Target, CD300 molecule like family member g: MQLLVLLWGCLLLPGYEALEGPKEISGFEGDTVSLQCIYREELRDHRKYWCRKGGILFARCSGTIYAGEEGQETTEGRVSIRDSRQELSLIVTLWNLTLQDAGKYWCGVEKRGPDESLLISLFVFPGNKYLSFPRLGPVAAEGRGRGGGA
Starting binder, a 93-residue minibinder: EEKLIEFEKGRFRVAIYIVREEEDGKKYLVFAIKIFDEKTGLLFMAYGKEDSEEALERALRRIEEEAKKISPELAAIAPIVAAKIRAWVRARQ

A model of the two together, with the target as the first chain:
């Protein structure tokens, strides 16, 4: 008797989603966006990072930038990261967004075992500061593009 | 009990964490594999929580298969990682 049963116990996990923060962030081309990822107290002295997620099963982390000591801001290219350990908060700033920045990212905390992280989806909308659309606000879904926002 | 295995091979730095956990009377093998490529700055991660040796073997084979899809260099590391995990599990019965 041949058993063709898929064993559910064979599961590769992408990580433990345990940090608190936005699951989605957005901005226009050229915008600067900031976010916070809140980690639990036990992770205060652990190394924190931000990276672009690739892969599905064997997760890939690219463009990784590590936070430094308390309050120290680290910048690599258009990404800045700062660990505010007093507030248990990892602050990430993405400068001068491009359409190619859209994608999935992790803010995460290194551990001996599986990292604790938050998966964040970044959406970037076209921006054209040379258009003659007066008073076009930061509302991608609002009056100008009123295409189904509400 | 838990085990941390760290080593370097070529341009890679590898960390393997293995622990037996118990939840609601059921035992699991939890592992975390982290492979950092010094040349590219890429970090590769695979985490697993397996409730049997058969599930562990499937997970390790799948990790080796996925490594082949990424690069020849990573494909060469994955069997070494799998062997170290198997050796630890075998030694502790």
């Amino acid at each position: 008797m041949q058993l063709l049963v898929l064993l559910w116990g064979c599961l590769l996990l992408p990580g433990y989603e345990a940090l608190e923060g936005p699951k989605e962030i957005s901005g226009f081309e050229g915008d600067t966006v900031s976010l916070q990822c809140i980690y639990r107290e036990e992770l205060r002295d652990h190394r924190k990072y931000w990276c672009r997620k690739g892969g599905i099963l064997f997760a890939r982390c690219s463009g990784t930038i590590y936070a430094g000591e308390e309050g120290q801001e680290t910048t690599e290219g258009r990404v800045s990261i700062r660990d505010s350990r007093q507030e248990l908060s990892l602050i990430v700033t993405l400068w001068n967004l491009t359409l190619q920045d859209a994608g999935k990212y992790w803010c995460g905390v290194e551990k001996r075992g599986p990292d604790e992280s938050l998966l964040i989806s970044l959406f970037v909308f076209p921006g054209n500061k040379y258009l003659s659309f007066p008073r076009l606000g930061p509302v991608a879904a609002e009056g100008r593009g009123r295409g189904g926002g509400a | 009990e838990e085990k941390l295995i760290e080593f370097e091979k070529g341009r890679f730095r590898v960390a393997i964490y293995i622990v037996r956990e118990e939840e609601d009377g059921k035992k699991y093998l939890v592992f975390a594999i982290k492979i950092f490529d010094e040349k590219t700055g890429l970090l590769f991660m695979a985490y697993g929580k397996e409730d049997s040796e058969e599930a562990l073997e499937r997970a390790l084979r799948r990790i080796e298969e996925e490594a082949k899809k990424i690069s020849p260099e990573l494909a060469a590391i994955a069997p070494i990682v799998a062997a170290k995990i198997r050796a630890w599990v075998r030694a502790r019965q």

The binder meets the target on a surface built from strands and loops. Its strand 4, around residues 41 to 50, runs beside two target stretches: Leu11 to Gly15 on one side and Phe58 to Ser62 on the other. Strand 3 places Lys34 near the target's Lys111, Gly113 and Asp115, while helix 1 covers the greasy patch around the target's Leu57 and Phe58. The target's first residues resemble a signal peptide, which is normally removed from a mature protein, so contacts there deserve caution.

Every structure and ranking here is computed; no laboratory binding measurement supports any of them. Each trial applies its mutations to the best design so far.

The first trial puts glutamate in place of Lys34 and glutamine in place of Glu50. Lys34 forms a salt bridge with the target's Asp115 and hydrogen-bonds to the backbone of Lys111 and Gly113. Glu50 touches Cys10 and hydrogen-bonds to the backbone of Leu11. The pair is predicted to be damaging, so the starting design stays in place. The model finds no reliable placement for the variant, so its new contacts can't be read. A likely factor is charge: glutamate at 34 would face Asp115 with the same negative sign.

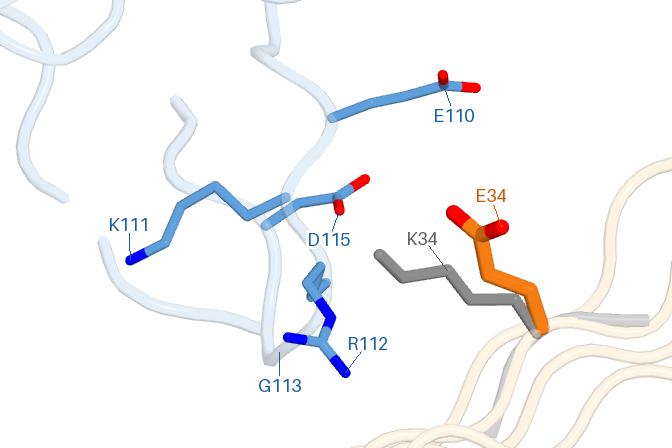
Glutamate (orange) in place of the binder's Lys34 (gray), laid onto the earlier pose near the target's Lys111, Gly113 and Asp115 (blue). The close-ups each come from a single predicted structure, whose polar contacts are dashed; the description keeps to bonds found in a majority of the models.

The second trial puts histidine in place of Lys34, with the same contacts at stake, and glutamine in place of Phe44, whose ring lies against the target's Phe58 and Arg60. This variant ranks lower than the best design so far and is set aside. Again no dependable pose emerges. Histidine carries a positive charge less reliably than lysine, and glutamine gives up an aromatic ring; either could contribute, and the trial can't separate them.

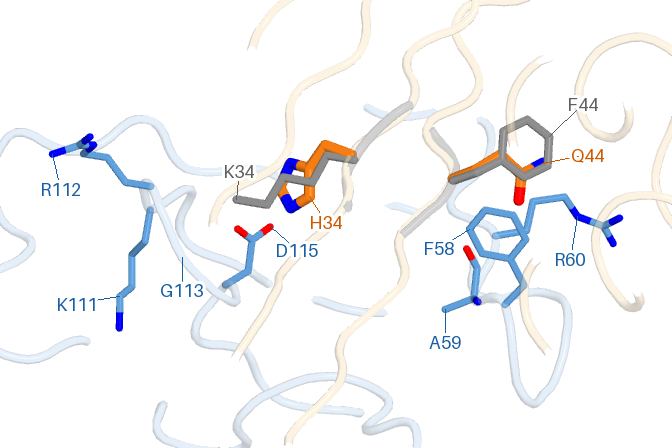
Histidine in place of Lys34 and glutamine in place of Phe44, laid onto the earlier pose near the target's Phe58, Arg60 and Asp115.

Next, tyrosine takes the place of Leu4, which rests on the target's Arg112, and alanine takes the place of Glu50, with its contacts to Cys10 and Leu11. The double variant is expected to be a stronger binder and becomes the best design so far. Tyr4 still meets Arg112, and Ala50 still touches Cys10 but without the side-chain hydrogen bond. Nearby, Asp51 now pairs with Gly9 through the backbone, while Glu2 loses its salt bridge with Arg112. An aromatic ring beside a positively charged arginine is often favorable, which may help, though the two mutations aren't tested apart.

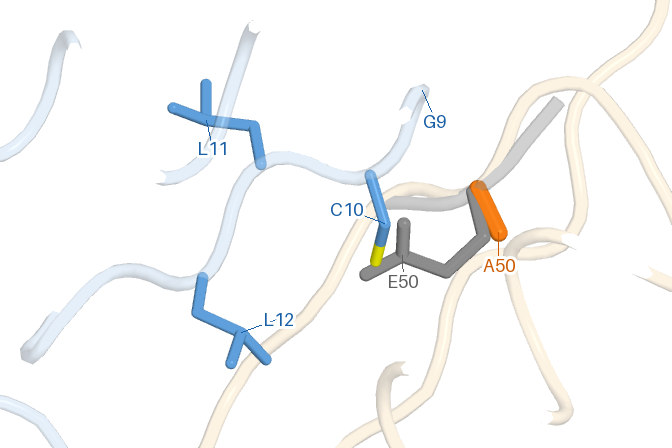
Alanine in place of the binder's Glu50, near the target's Gly9, Cys10 and Leu11.

The fourth trial places tyrosine at Leu42, which touches the target's Ser62, and serine at Asp51, which pairs with Gly9. The pair is predicted to be tolerated, with no real change in rank, so the earlier design is kept. Tyr42 reaches Arg60 as well as Ser62, and Ser51 keeps the Gly9 pairing and adds a side-chain hydrogen bond to that residue's backbone. The contacts don't explain why these additions bring no gain.

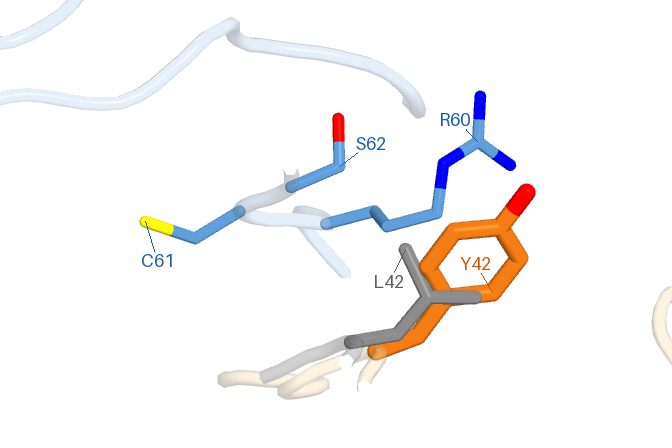
Tyrosine in place of the binder's Leu42, near the target's Arg60, Cys61 and Ser62.

Then asparagine replaces Asp24 and tyrosine replaces Phe36. Neither original residue has a steady contact with the target. The modelled interaction gets much stronger, and this pair is carried forward. Asn24 still touches nothing steadily, but Tyr36 now meets the target's Glu110. Leu42 also shifts, leaving Ser62 for Tyr49 and Cys61 and gaining a backbone hydrogen bond to Thr64. Tyrosine's added hydroxyl suits a polar edge better than phenylalanine does, a plausible reason, though a share for Asn24 can't be excluded.

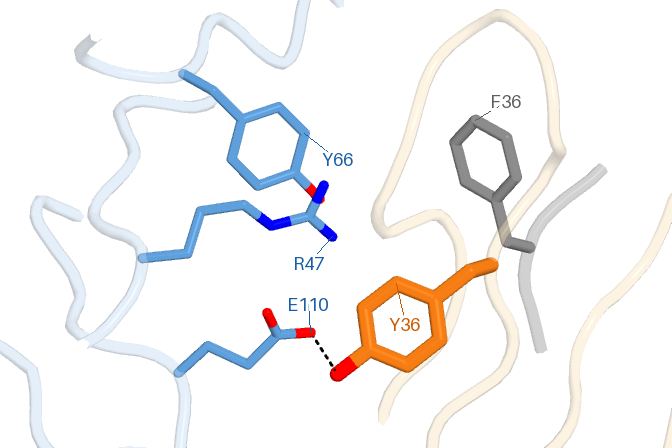
Tyrosine in place of the binder's Phe36, near the target's Arg47, Tyr66 and Glu110.

In the sixth trial, methionine stands in for Tyr17, which lies on the target's Gly113 and Pro114, and alanine for Lys49, whose backbone pairs with Leu11. The result is expected to be a far weaker binder, and the best design so far is unchanged. Met17 contacts Arg112 and Gly113 but no longer Pro114. The pairing at 49 disappears, as does Ala50's contact with Cys10. Losing the flat ring and disturbing the strand may both matter.

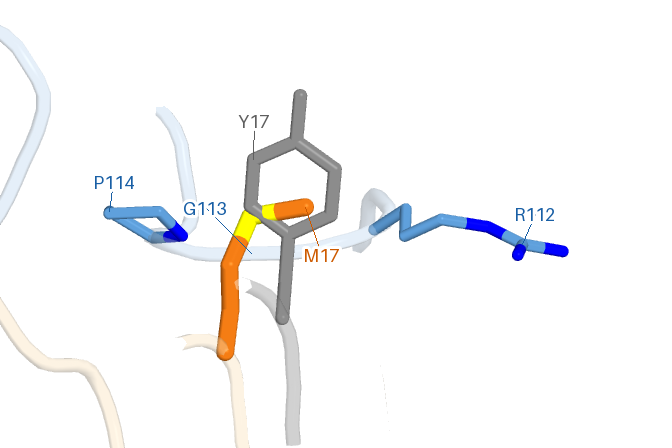
Methionine in place of the binder's Tyr17, near the target's Arg112, Gly113 and Pro114.

Methionine then replaces both Tyr4, on Arg112, and Leu42, which touches Tyr49 and Cys61 and hydrogen-bonds through its backbone to Thr64 and Tyr66. This ranks far lower and is dropped. Met4 still reaches Arg112, and Glu2 even regains its salt bridge there. Met42, however, touches only Ser62, and Tyr36 loses Glu110. The disrupted contacts around 42 offer a likely reason, but losing the ring at 4 may add to it.

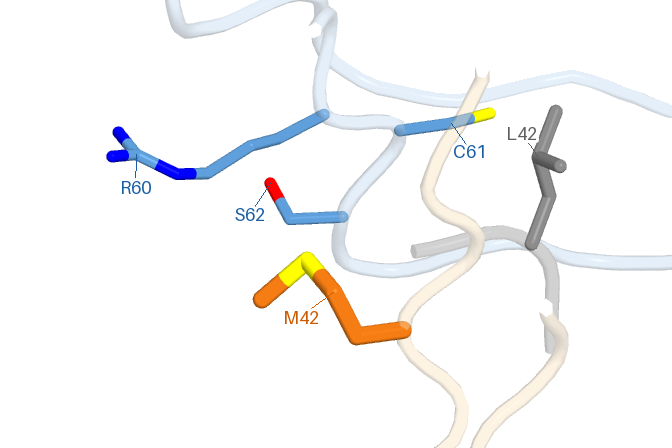
Methionine in place of the binder's Leu42, with the old binder laid onto the new pose near the target's Arg60, Cys61 and Ser62.

The eighth trial puts leucine in place of Thr40, which only grazes the target's Thr64 and Tyr66, and methionine in place of Arg58, which lies on Trp8 and hydrogen-bonds to its backbone. The outcome is neutral, so nothing is carried forward. Leu40 makes only a marginal contact with Thr64, and Met58 stays against Trp8 without the hydrogen bond. Trp8 is itself greasy, so methionine may offset part of that loss.

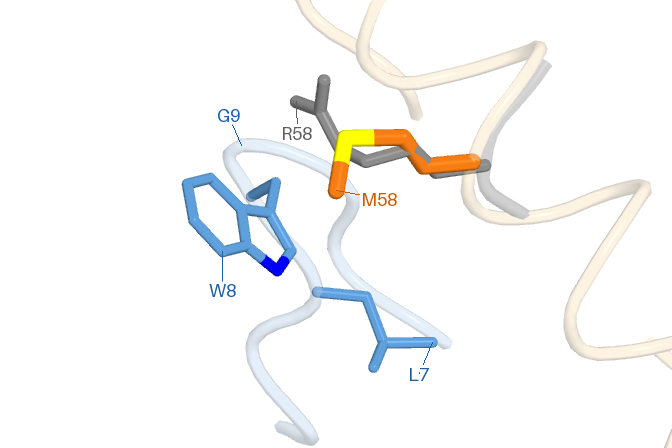
Methionine in place of the binder's Arg58, near the target's Leu7, Trp8 and Gly9.

Lysine now replaces both Tyr47 and Arg58. Tyr47 pairs with Leu13 through the backbone, touches Gly15, Tyr16 and Pro114, and hydrogen-bonds to the backbone of Asp115; Arg58 holds Trp8 as before. The pair is predicted to be severely damaging and is rejected. Lys47 touches Cys10 instead, Lys58 finds no steady partner, and the strand pairings made by Lys49 and Asp51 vanish. A flexible charged chain is a poor stand-in for a tyrosine ring among these neighbors.

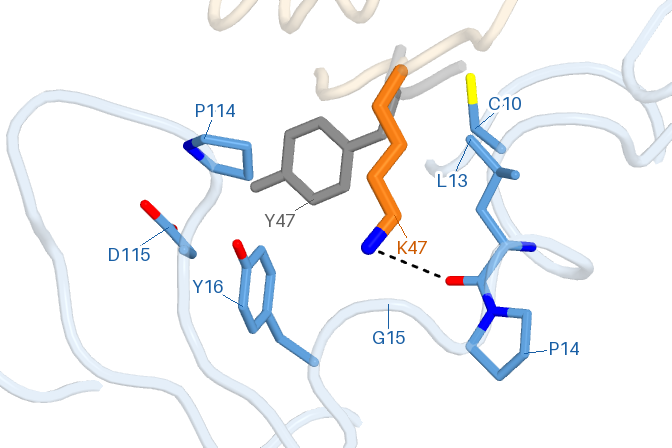
Lysine in place of the binder's Tyr47, near the target's Leu13, Gly15, Pro114 and Asp115.

The tenth trial places methionine at Phe31, which touches the target's Cys10, and valine at Ile70, which lies on Arg60. The variant ranks far lower, leaving the best design so far as it was. Met31 has no steady contact, whereas Val70 keeps Arg60. Tyr47 gains a hydrogen bond with Asp115, but Ala50 loses Cys10 and Asp51 loses its packing against Gly9. The missing aromatic ring at 31 is the likelier cause, not a proven one.

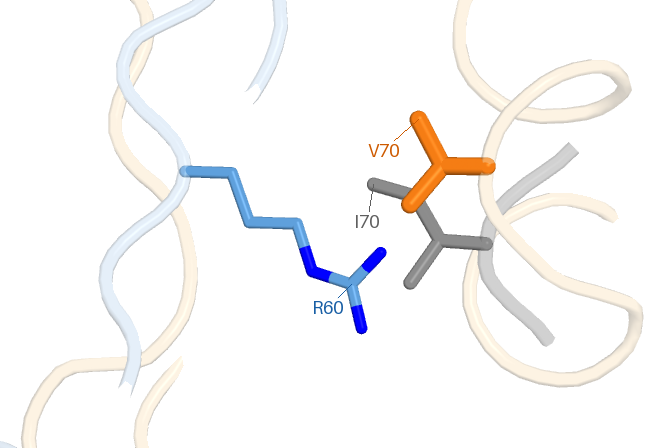
Valine in place of the binder's Ile70, near the target's Arg60.

Methionine next takes the place of Phe44, on Phe58 and Arg60, and arginine the place of Ala55, against Gly9. This is expected to be a weaker binder and goes no further. Met44 and Arg55 keep their predecessors' partners, yet Asp51 loses its pairing with Gly9 and Arg58 its contact with Trp8. A bulky charged arginine may crowd this spot, though the loss of the ring at 44 could also count.

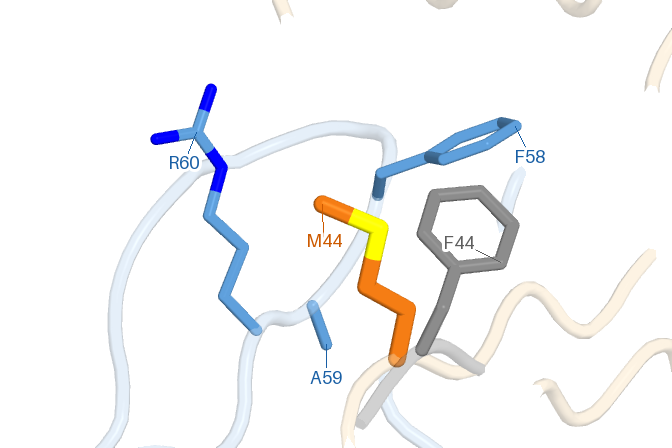
Methionine in place of the binder's Phe44, near the target's Phe58, Ala59 and Arg60.

In the twelfth trial, valine replaces Leu42, with its contacts to Tyr49, Cys61, Thr64 and Tyr66, and isoleucine replaces Ala59, which touches Cys10. The modelled interaction gets much weaker, and the pair is discarded. Val42 meets only Arg60, Ile59 only grazes Cys10, and Tyr47 loses its backbone pairing with Leu13. Valine's shorter side chain and isoleucine's extra bulk are both possible reasons.

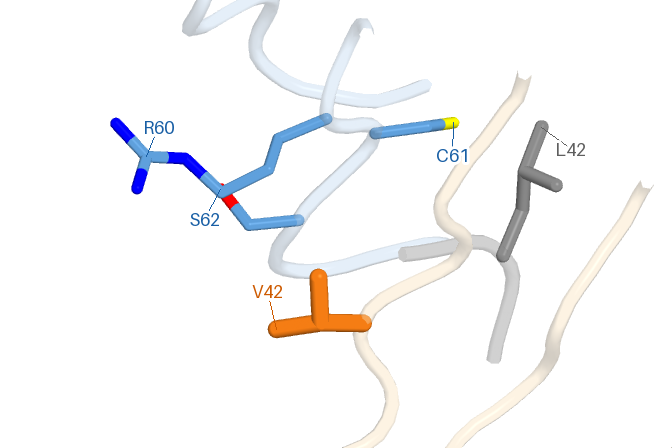
Valine in place of the binder's Leu42, with the old binder laid onto the new pose near the target's Arg60, Cys61 and Ser62.

Isoleucine then replaces Glu2, which has a marginal contact with Arg112, and glycine replaces Ala50, which touches Cys10. The pair is predicted to be strongly damaging, so the best design so far holds. No trustworthy pose is available. Glycine removes alanine's small greasy contact and loosens the strand, while isoleucine removes a negative charge near Arg112.

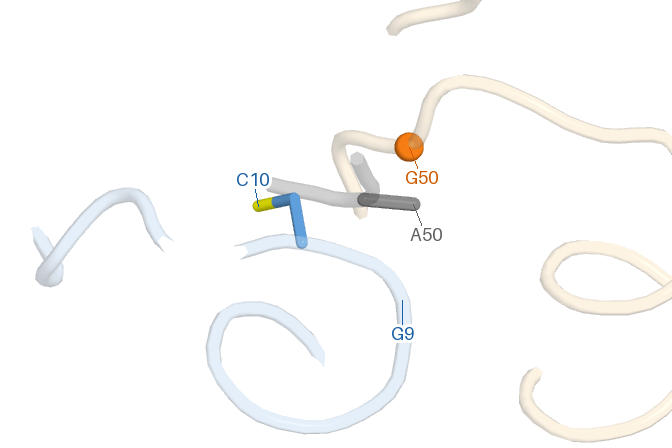
Glycine in place of the binder's Ala50, near the target's Gly9 and Cys10.

The next trial puts asparagine in place of Leu43, whose backbone pairs with Cys61, and tryptophan in place of Ile63, which rests on Phe58. It ranks far below the best design so far and is not kept. The model gives no clear placement. Asparagine swaps a greasy side chain for a polar one, and tryptophan is much larger than isoleucine, so either may be at fault.

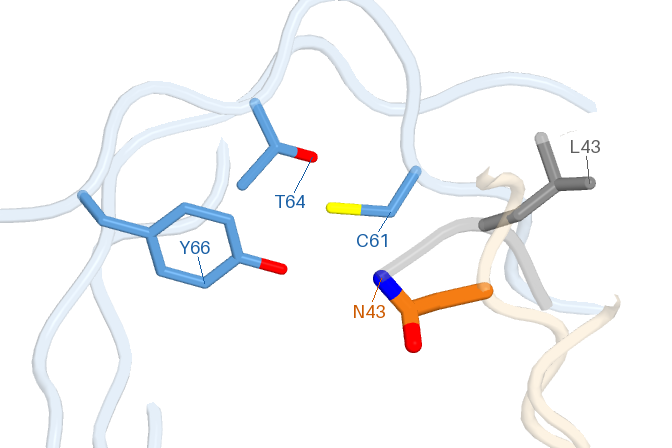
Asparagine in place of the binder's Leu43, near the target's Cys61, Thr64 and Tyr66.

Glutamate now replaces Ala32, which touches the target's Gly113 and Pro114, and leucine replaces Ala59, against Cys10. The variant is expected to bind far more weakly, and it is left behind. Its pose is too uncertain to interpret. Both mutations put larger side chains where alanine fits, and glutamate also brings a negative charge close to Asp115.

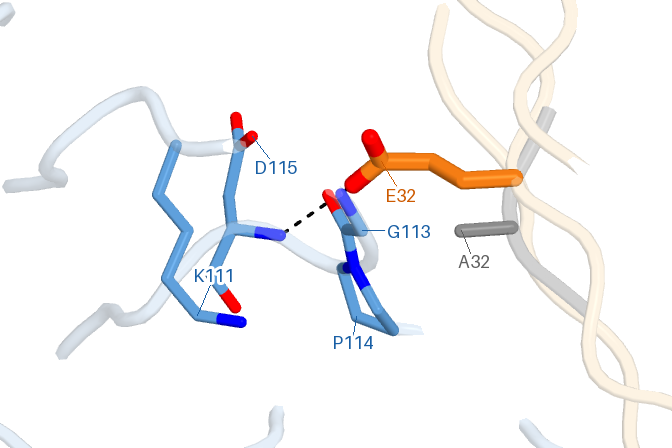
Glutamate in place of the binder's Ala32, near the target's Gly113, Pro114 and Asp115.

The sixteenth trial puts aspartate in place of Glu2, which grazes Arg112, and lysine in place of Gly41, which has only a slight contact with Tyr66. The pair is predicted to be advantageous and becomes the best design so far. Asp2 still only grazes Arg112. Lys41 forms a salt bridge with the target's Glu76, touches Gly63 and pairs with Thr64 through the backbone, while Tyr36 moves from Glu110 to Thr64 and Tyr66. The new attraction between opposite charges is the likeliest source of the gain, although Asp2 isn't tested alone.

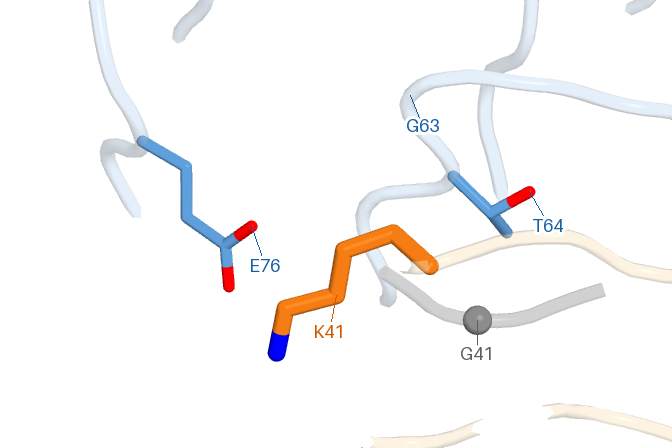
Lysine in place of the binder's Gly41, with the old binder laid onto the new pose near the target's Gly63, Thr64 and Glu76.

This last variant is the overall best, and it ranks far above the starting design. It carries Asp2, Tyr4, Asn24, Tyr36, Lys41 and Ala50.

Final design: EDKYIEFEKGRFRVAIYIVREEENGKKYLVFAIKIYDEKTKLLFMAYGKADSEEALERALRRIEEEAKKISPELAAIAPIVAAKIRAWVRARQ

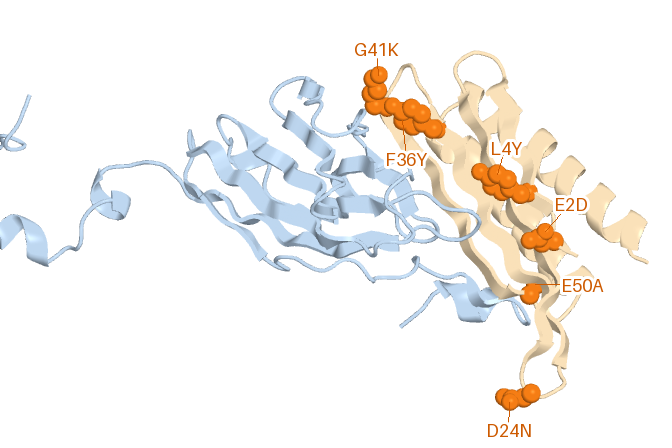
The whole final complex, with the target in pale blue, the binder in pale orange and the side chains that differ from the start as orange spheres.

The predictions favor a binder whose strand 4 lies along the target's Gly9 to Leu13 and Ala59 to Thr64, with aromatic, greasy and charged side chains each in their own place. Tyrosine suits position 17, near Arg112 and Gly113, and position 47, near Pro114 and Asp115; phenylalanine suits 31 and 44. Tyrosine is also favored at 4, beside Arg112, and at 36, by Thr64 and Tyr66. Leucine remains the choice at 42: tyrosine there brings no gain, and the variants with methionine or valine fall far behind. Lysine fits at 34, facing Asp115, and at 41, facing Glu76. Alanine suits the tight places at 32, 50 and 59.

What to avoid follows from this: negative charge near Asp115, bulk in the alanine positions, and the loss of rings that touch the target. Position 58 is less clear, since methionine appears tolerated while lysine fails alongside a change at Tyr47. Because every trial changes two residues at once, these are preferences to test one at a time, not settled rules.